The starting design is a 70-residue minibinder whose three helices lie against thiamine-phosphate synthase ThiN from Nitrosopumilales.

Target sequence: MPEVQTNFVFSKFNPKSTKDVVGITGRIIKLGKIVQIVGDFEYGGSQHVASAIIAINKKFPTIRSAVNIKYNLKILKKFQSKGFRISNYDRTKEPASTKNKENFSILWGVNKAIQNFSLAPDVIFHRGSFGKEPMIIVFGEEPDKVVDKISKLF

Starting binder sequence: FNALARFYRKNNGNFPYPIINLGEPAEEEDRRQLRRLQEEYGEEEGEELFERILEREAEELEEDIRTGRR

Folding the sequences together gives this model.
Amino acid sequence: MPEVQTNFVFSKFNPKSTKDVVGITGRIIKLGKIVQIVGDFEYGGSQHVASAIIAINKKFPTIRSAVNIKYNLKILKKFQSKGFRISNYDRTKEPASTKNKENFSILWGVNKAIQNFSLAPDVIFHRGSFGKEPMIIVFGEEPDKVVDKISKLF
Amino acid sequence: FNALARFYRKNNGNFPYPIINLGEPAEEEDRRQLRRLQEEYGEEEGEELFERILEREAEELEEDIRTGRR
């Protein structure tokens, strides 16, 4: 099984900065049939996913957990077929002032993706630009809820 | 602020398997689709068609989002 670069985070109530967000910062490895996380919990880790939580939490205060997964259209189609709320943002339309500051880019993008939603999206994605990798982020109220949403795809 | 630590301990130190396993099946299906197109149309033309199909499907999803259907 190839390694998957995954960042899984959970924030304090009303987070103000990435220091209010705890995440898993290690690697995921396969040991035979067992999948194990090699790493630890740390505040301030996984800054891109943590920034996404900070942005969405301002509009939807109950959303405090998120995980990113590698972009794949088939994954998005599965979320869509299960009735999840999906939004996106287009990094090619990102203001020049944010392009060199990845955390600020995530704040802009998430704010753009949620501006027309009255209920929090379950999933936000973007297809990347300027060599920036595409990403899928799944949101929930807490880690268990995030896992539950993903589990429905199986 | 021990909720994520509690979640990790609840899963016995293991990352939730569905999250990890999600990417591999999707990538395998992509490889199968690409291989089929290359077998039918040739290596270069099959790859170009595969990429166009993915782009069209992505545009359809984004249109669904814009029109409020998802």

Helix 1 sets Leu4 and Ala5 against the target's Phe41. Helix 2 runs across hydrophobic target residues, including Ile37 and Phe154, toward Lys74, while helix 3 rests Leu61 and Ile65 on the target's Phe125. All structures and binding effects here are computed, and none is measured. Each variant is built on the best design so far, called the parent.

Is it true that L61N would leave binding unaffected? No, binding is predicted to drop. The binder's Leu61 lies against the target's Leu76, Gln80 and Phe125, and with asparagine there the complex cannot be modelled reliably. A polar amide probably suits this largely greasy patch poorly.

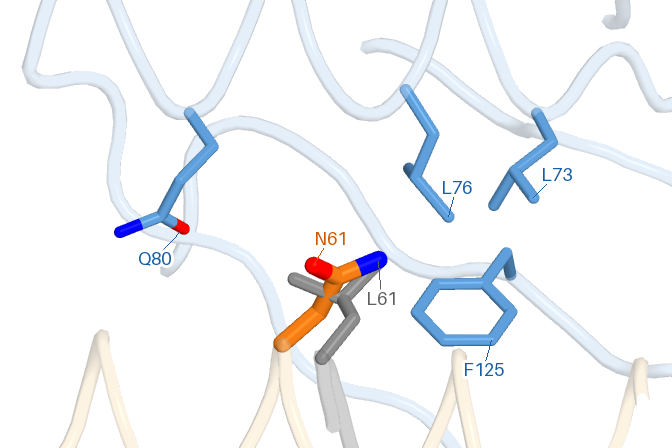
L61N, with the old side chain gray, the new one orange, and target residues Leu73, Leu76, Gln80 and Phe125 blue. Here and below, any dashes link polar atoms that lie close in one sampled model; the text follows the consensus of the predictions, so the two can differ.

Would ordering N21A give you a better binder than the parent? Yes, a far better one is predicted, and it becomes the parent. Both side chains meet the target's Phe154 from helix 2. Alanine favors a helix more than asparagine does and offers the ring a nonpolar surface, either of which may explain the gain.

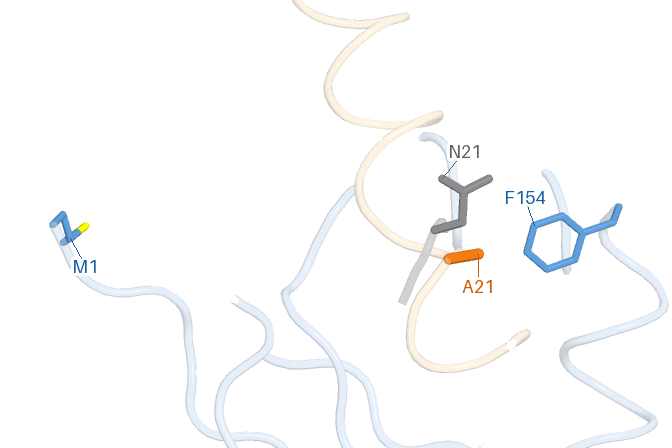
N21A beside the target's Met1 and Phe154.

Does combining Y8F with P18D sacrifice binding strength? Yes, predicted strength falls. Binder position 8 loses its hydroxyl, keeps the target's Ile24 and Phe41, and adds the target's Phe8. At position 18, proline's contacts with the target's Val147 and Ser151 give way to a hydrogen bond with Ser151 and contact with Phe154. This pair alone cannot show which substitution is responsible.

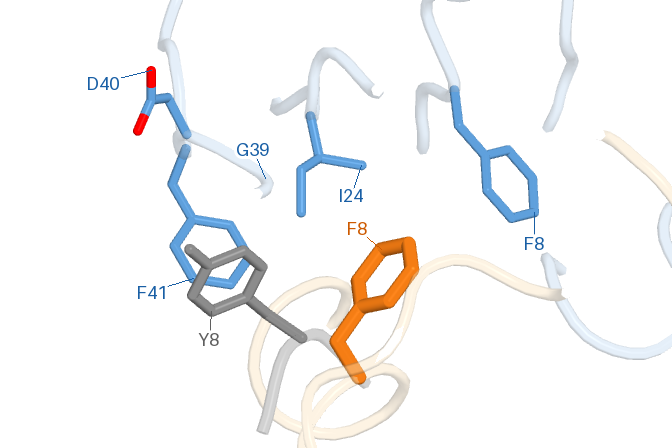
Y8F among the target's Phe8, Ile24 and Phe41.

What is your best estimate: does P25V strengthen, weaken or preserve binding? It strengthens it, by the computed estimate, and is carried forward. The binder's Pro25 has no lasting target contact, whereas valine grazes the target's Lys78 and Phe154. With contacts so light, the benefit may come from relieving helix 2 of a proline, which interrupts backbone hydrogen bonding.

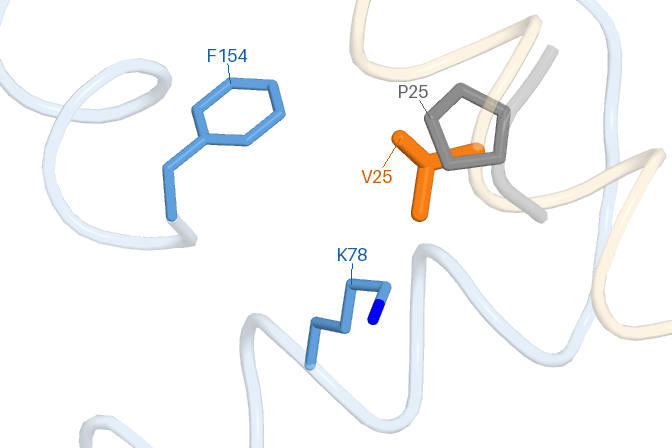
P25V near the target's Lys78 and Phe154.

Would you class A5V as affinity-enhancing, affinity-reducing or neutral? It is predicted to be strongly affinity-reducing. Ala5 in helix 1 sits against the target's Phe41, while the larger valine only brushes that ring. There may be too little room for a branched side chain.

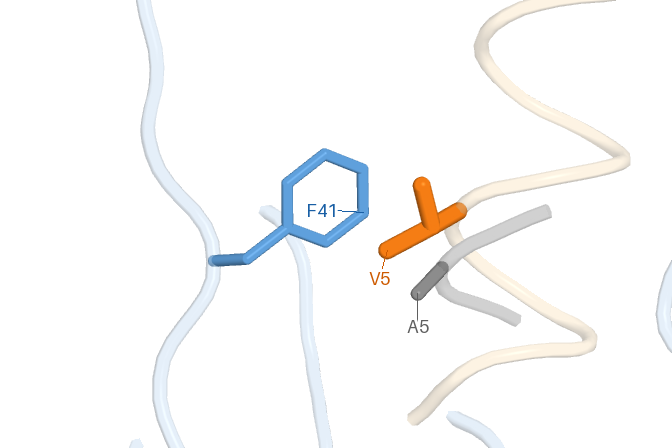
A5V and the target's Phe41.

What would E57P do to complex formation? It is predicted to disfavor it heavily. The binder's Glu57 only skims the target's Leu73, yet with proline the binder finds no dependable placement. Disruption of helix 3 is a likelier cause than the loss of that contact.

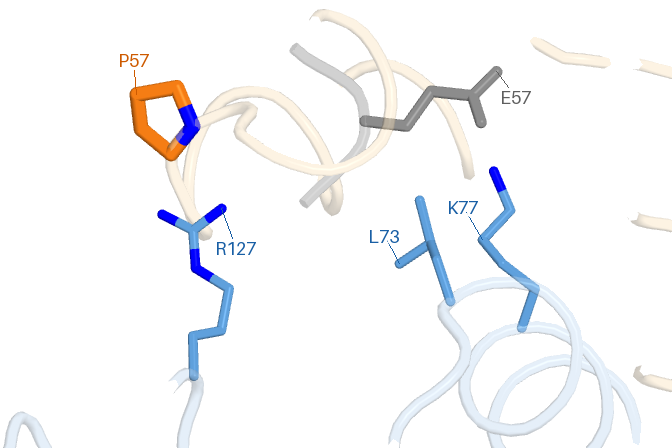
E57P laid onto the parent's pose, with the target's Leu73, Lys77 and Arg127.

Is it true that L61Q would leave binding unchanged? No, predicted binding drops sharply. Leucine's fit against the target's Leu76, Gln80 and Phe125 again gives way to an uncertain pose. Glutamine is longer than asparagine but also polar, which suggests that this site needs a hydrophobic side chain.

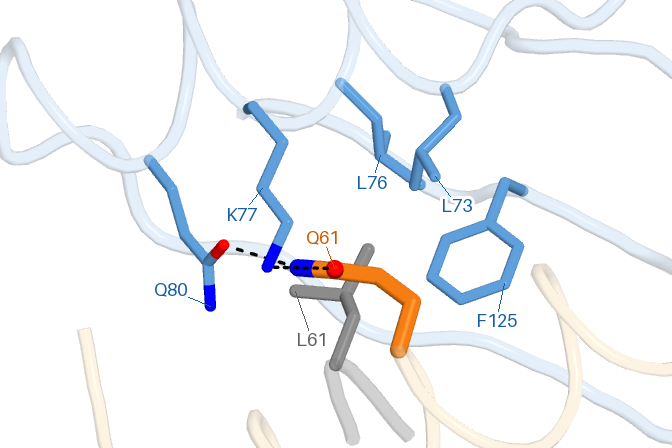
L61Q with the target's Leu76, Gln80 and Phe125.

Would ordering F15D get you a better binder? No, a worse one is expected. Phe15 in helix 2 covers the target's Thr6, Phe8, Ile24, Gly26 and Ile37, whereas aspartate makes only a glancing contact with Val147. Helix 1 loses contacts too. A small, charged group presumably cannot replace a ring on this mostly nonpolar surface.

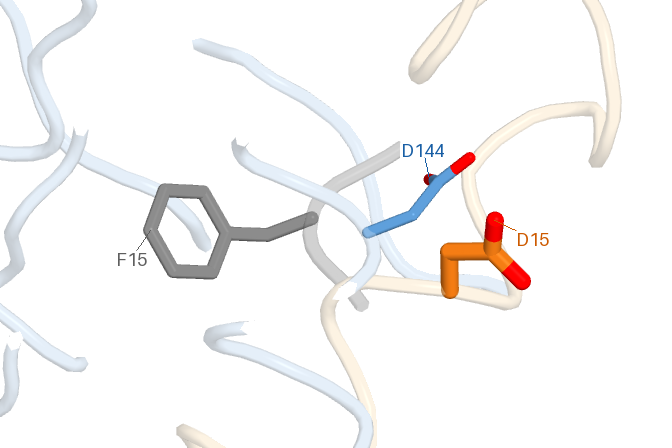
F15D, with the parent laid onto the new pose and the target's Asp144 drawn.

Does P18D alone sacrifice binding strength? No, predicted strength is about the same, and the parent stays. Proline lightly touches the target's Val147, Ile150, Ser151 and Phe154; aspartate hydrogen-bonds to Ser151 and leans on Phe154. This points to Y8F as the liability in the earlier pair, although the parent has since changed.

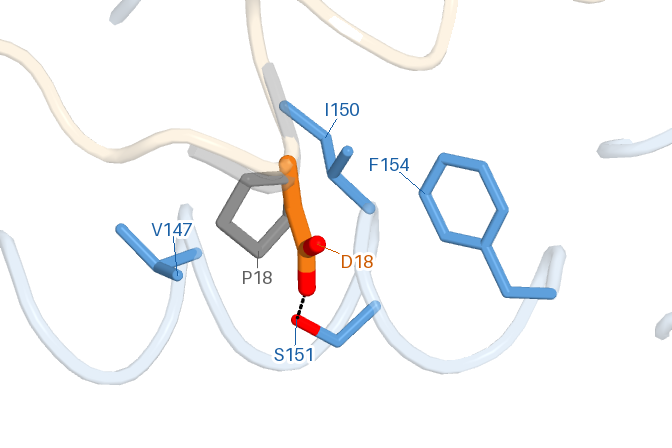
P18D facing the target's Val147, Ile150, Ser151 and Phe154.

By your estimate, does L54Q strengthen, weaken or preserve binding? It roughly preserves it, as modelled, and is not kept. This helix 3 position trades a nonpolar contact with the target's Leu73 for a hydrogen bond to Lys74, apparently an even exchange.

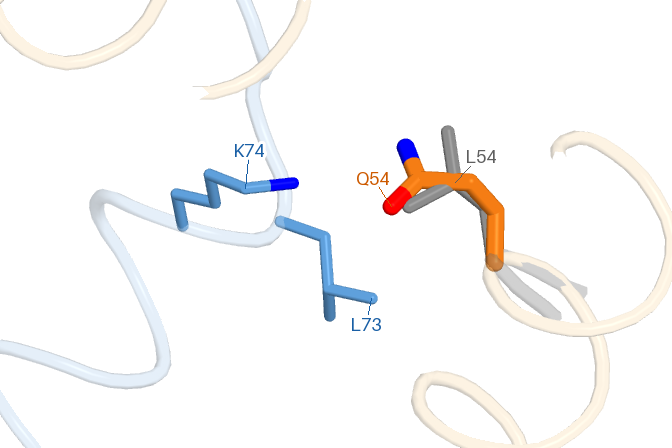
L54Q beside the target's Leu73 and Lys74.

Is F1E affinity-enhancing, affinity-reducing or neutral? It is predicted to enhance affinity and joins the parent. The binder's terminal Phe1 touches the target's Lys12, Asp20, Val21, Val22 and Tyr43, while glutamate holds no stable contact. The binder's Asn2 now meets Val22 and Tyr43 instead, and its Tyr8 reaches the target's Ile37. This resettling may help, but the contacts do not clearly explain the gain.

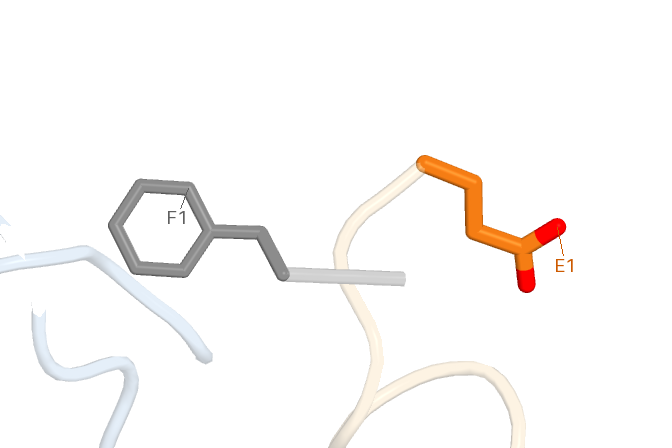
F1E, with the parent laid onto the new pose and no target residue near enough to draw.

How would N14D together with E24R affect complex formation? It is predicted to be disfavored. Position 14 loses its faint contact with the target's Ile34 and Val35, and position 24 loses its salt bridge to the target's Lys30. Placing a positive charge near that lysine is a plausible cause, though neither substitution is tested alone.

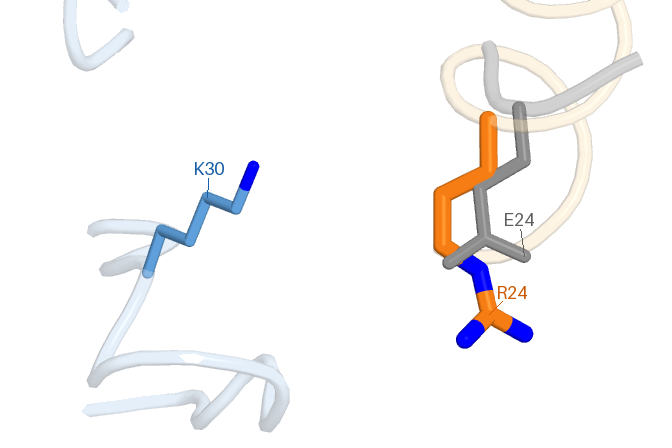
E24R and the target's Lys30.

Is it true that P18L with A26V would leave binding unaffected? No, predicted binding rises, and both are carried forward. Leucine settles against the target's Ile150, Ser151 and Phe154, which proline only grazes. Valine keeps alanine's contacts with the target's Asn72 and Ile75 and adds Lys74 and Lys78. The binder's Tyr17 also gains a hydrogen bond to the target's backbone. Fuller nonpolar packing along helix 2 probably helps, but the credit cannot be divided.

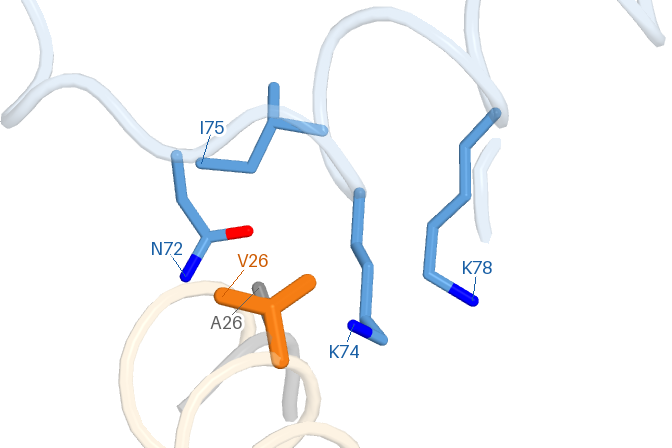
A26V among the target's Asn72, Lys74, Ile75 and Lys78.

Would ordering Y17A with E57M improve on this parent? No, the prediction is a worse binder. Tyrosine lies along the target's Ile34 and Val35 and hydrogen-bonds to the Val35 backbone, while alanine scarcely reaches Val35. Methionine firms up glutamate's light contact with the target's Leu73 and adds Lys77. Losing the tyrosine may outweigh that addition, though the effects are not separated.

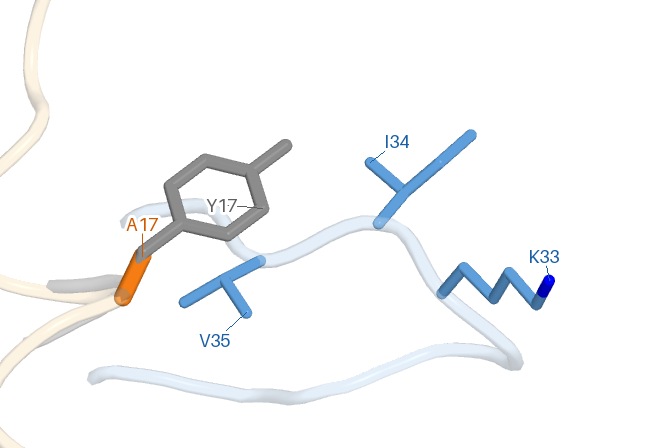
Y17A alongside the target's Lys33, Ile34 and Val35.

Does L22F sacrifice binding strength? Yes, the predicted loss is large. Phenylalanine retains leucine's contacts with the target's Ile75, Leu153 and Phe154 and adds Lys78, but the binder's Ala21 parts from Phe154. The contacts hardly account for so large a drop; perhaps the ring upsets the seating of helix 2.

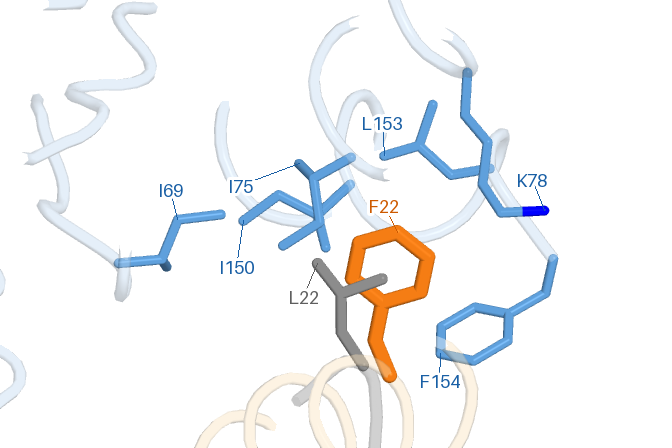
L22F amid the target's Ile75, Lys78, Leu153 and Phe154.

Would you estimate that N2F with F15W strengthens, weakens or preserves binding? The pair weakens it, by the computed estimate. Position 2 gives up contact with the target's Val22 and a hydrogen bond to the Phe41 backbone. Tryptophan keeps the target's Phe8 and Ile37 and adds Thr6 and Val147, but the binder's Ala3 and Leu4 lose contacts. Either substitution could be unseating helix 1.

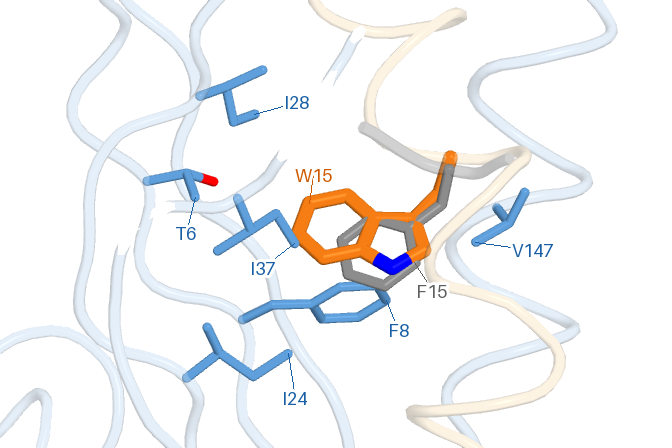
F15W with the target's Thr6, Phe8, Ile37 and Val147.

How would you classify A5L: affinity-enhancing, affinity-reducing or neutral? It is computed to reduce affinity greatly. Leucine still meets the target's Phe41, but the binder's Asn2 loses its hold on that residue's backbone and on the target's Val22. As with valine, extra bulk seems to disturb a close fit.

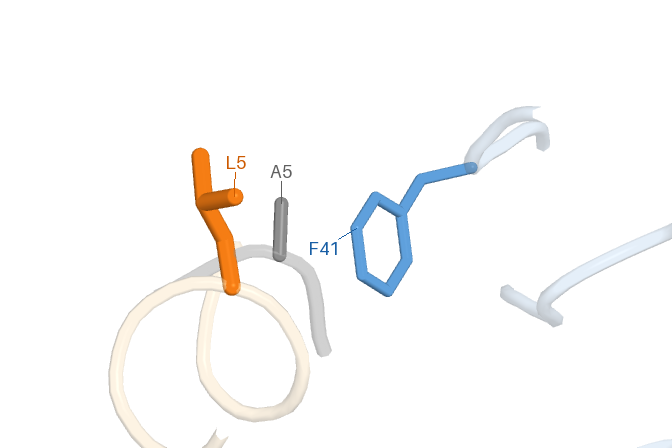
A5L beside the target's Phe41.

The best design overall carries F1E, P18L, N21A, P25V and A26V. It is predicted to bind far better than the starting design, and its interface is modelled with confidence.

Final binder sequence: ENALARFYRKNNGNFPYLIIALGEVVEEEDRRQLRRLQEEYGEEEGEELFERILEREAEELEEDIRTGRR

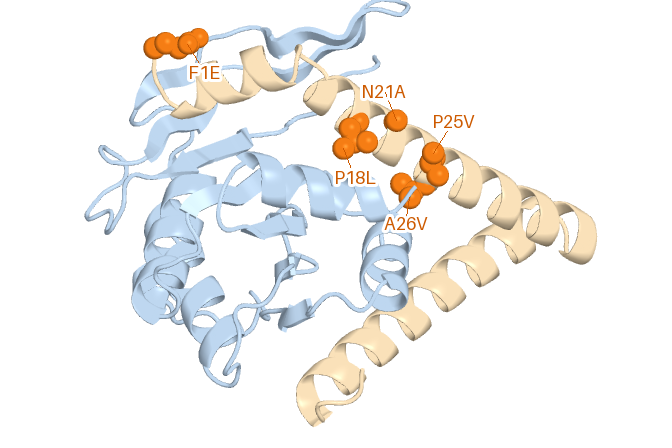
The final complex, with the target pale blue, the binder pale orange, and side chains that differ from the start as orange spheres.

For this target, the predictions favor well-fitted hydrophobic side chains on all three binder helices. Helix 1 uses Leu4, a small Ala5 and probably tyrosine at position 8 around the target's Phe41. Helix 2 sets aromatic Phe15 and Tyr17 on the target's strands, and aliphatic Leu18, Ala21, Leu22 and Val26 around its Phe154 and Ile75, with valine preferred to proline at position 25. Helix 3 holds the target's Phe125 with Leu61 and Ile65. Around these patches, the binder's acidic Glu24, Glu29, Asp30, Glu55 and Glu62 pair with the target's Lys30, Lys78, Lys74 and Arg127.

The predictions argue against polar replacements at binder positions 15 and 61, extra bulk at 5 and 22, and proline at 57. Less certainly, since the evidence comes from paired substitutions, they discourage reversing the charge at 24 or giving up the hydrogen bonds that Asn2 and Tyr17 make to the target's backbone.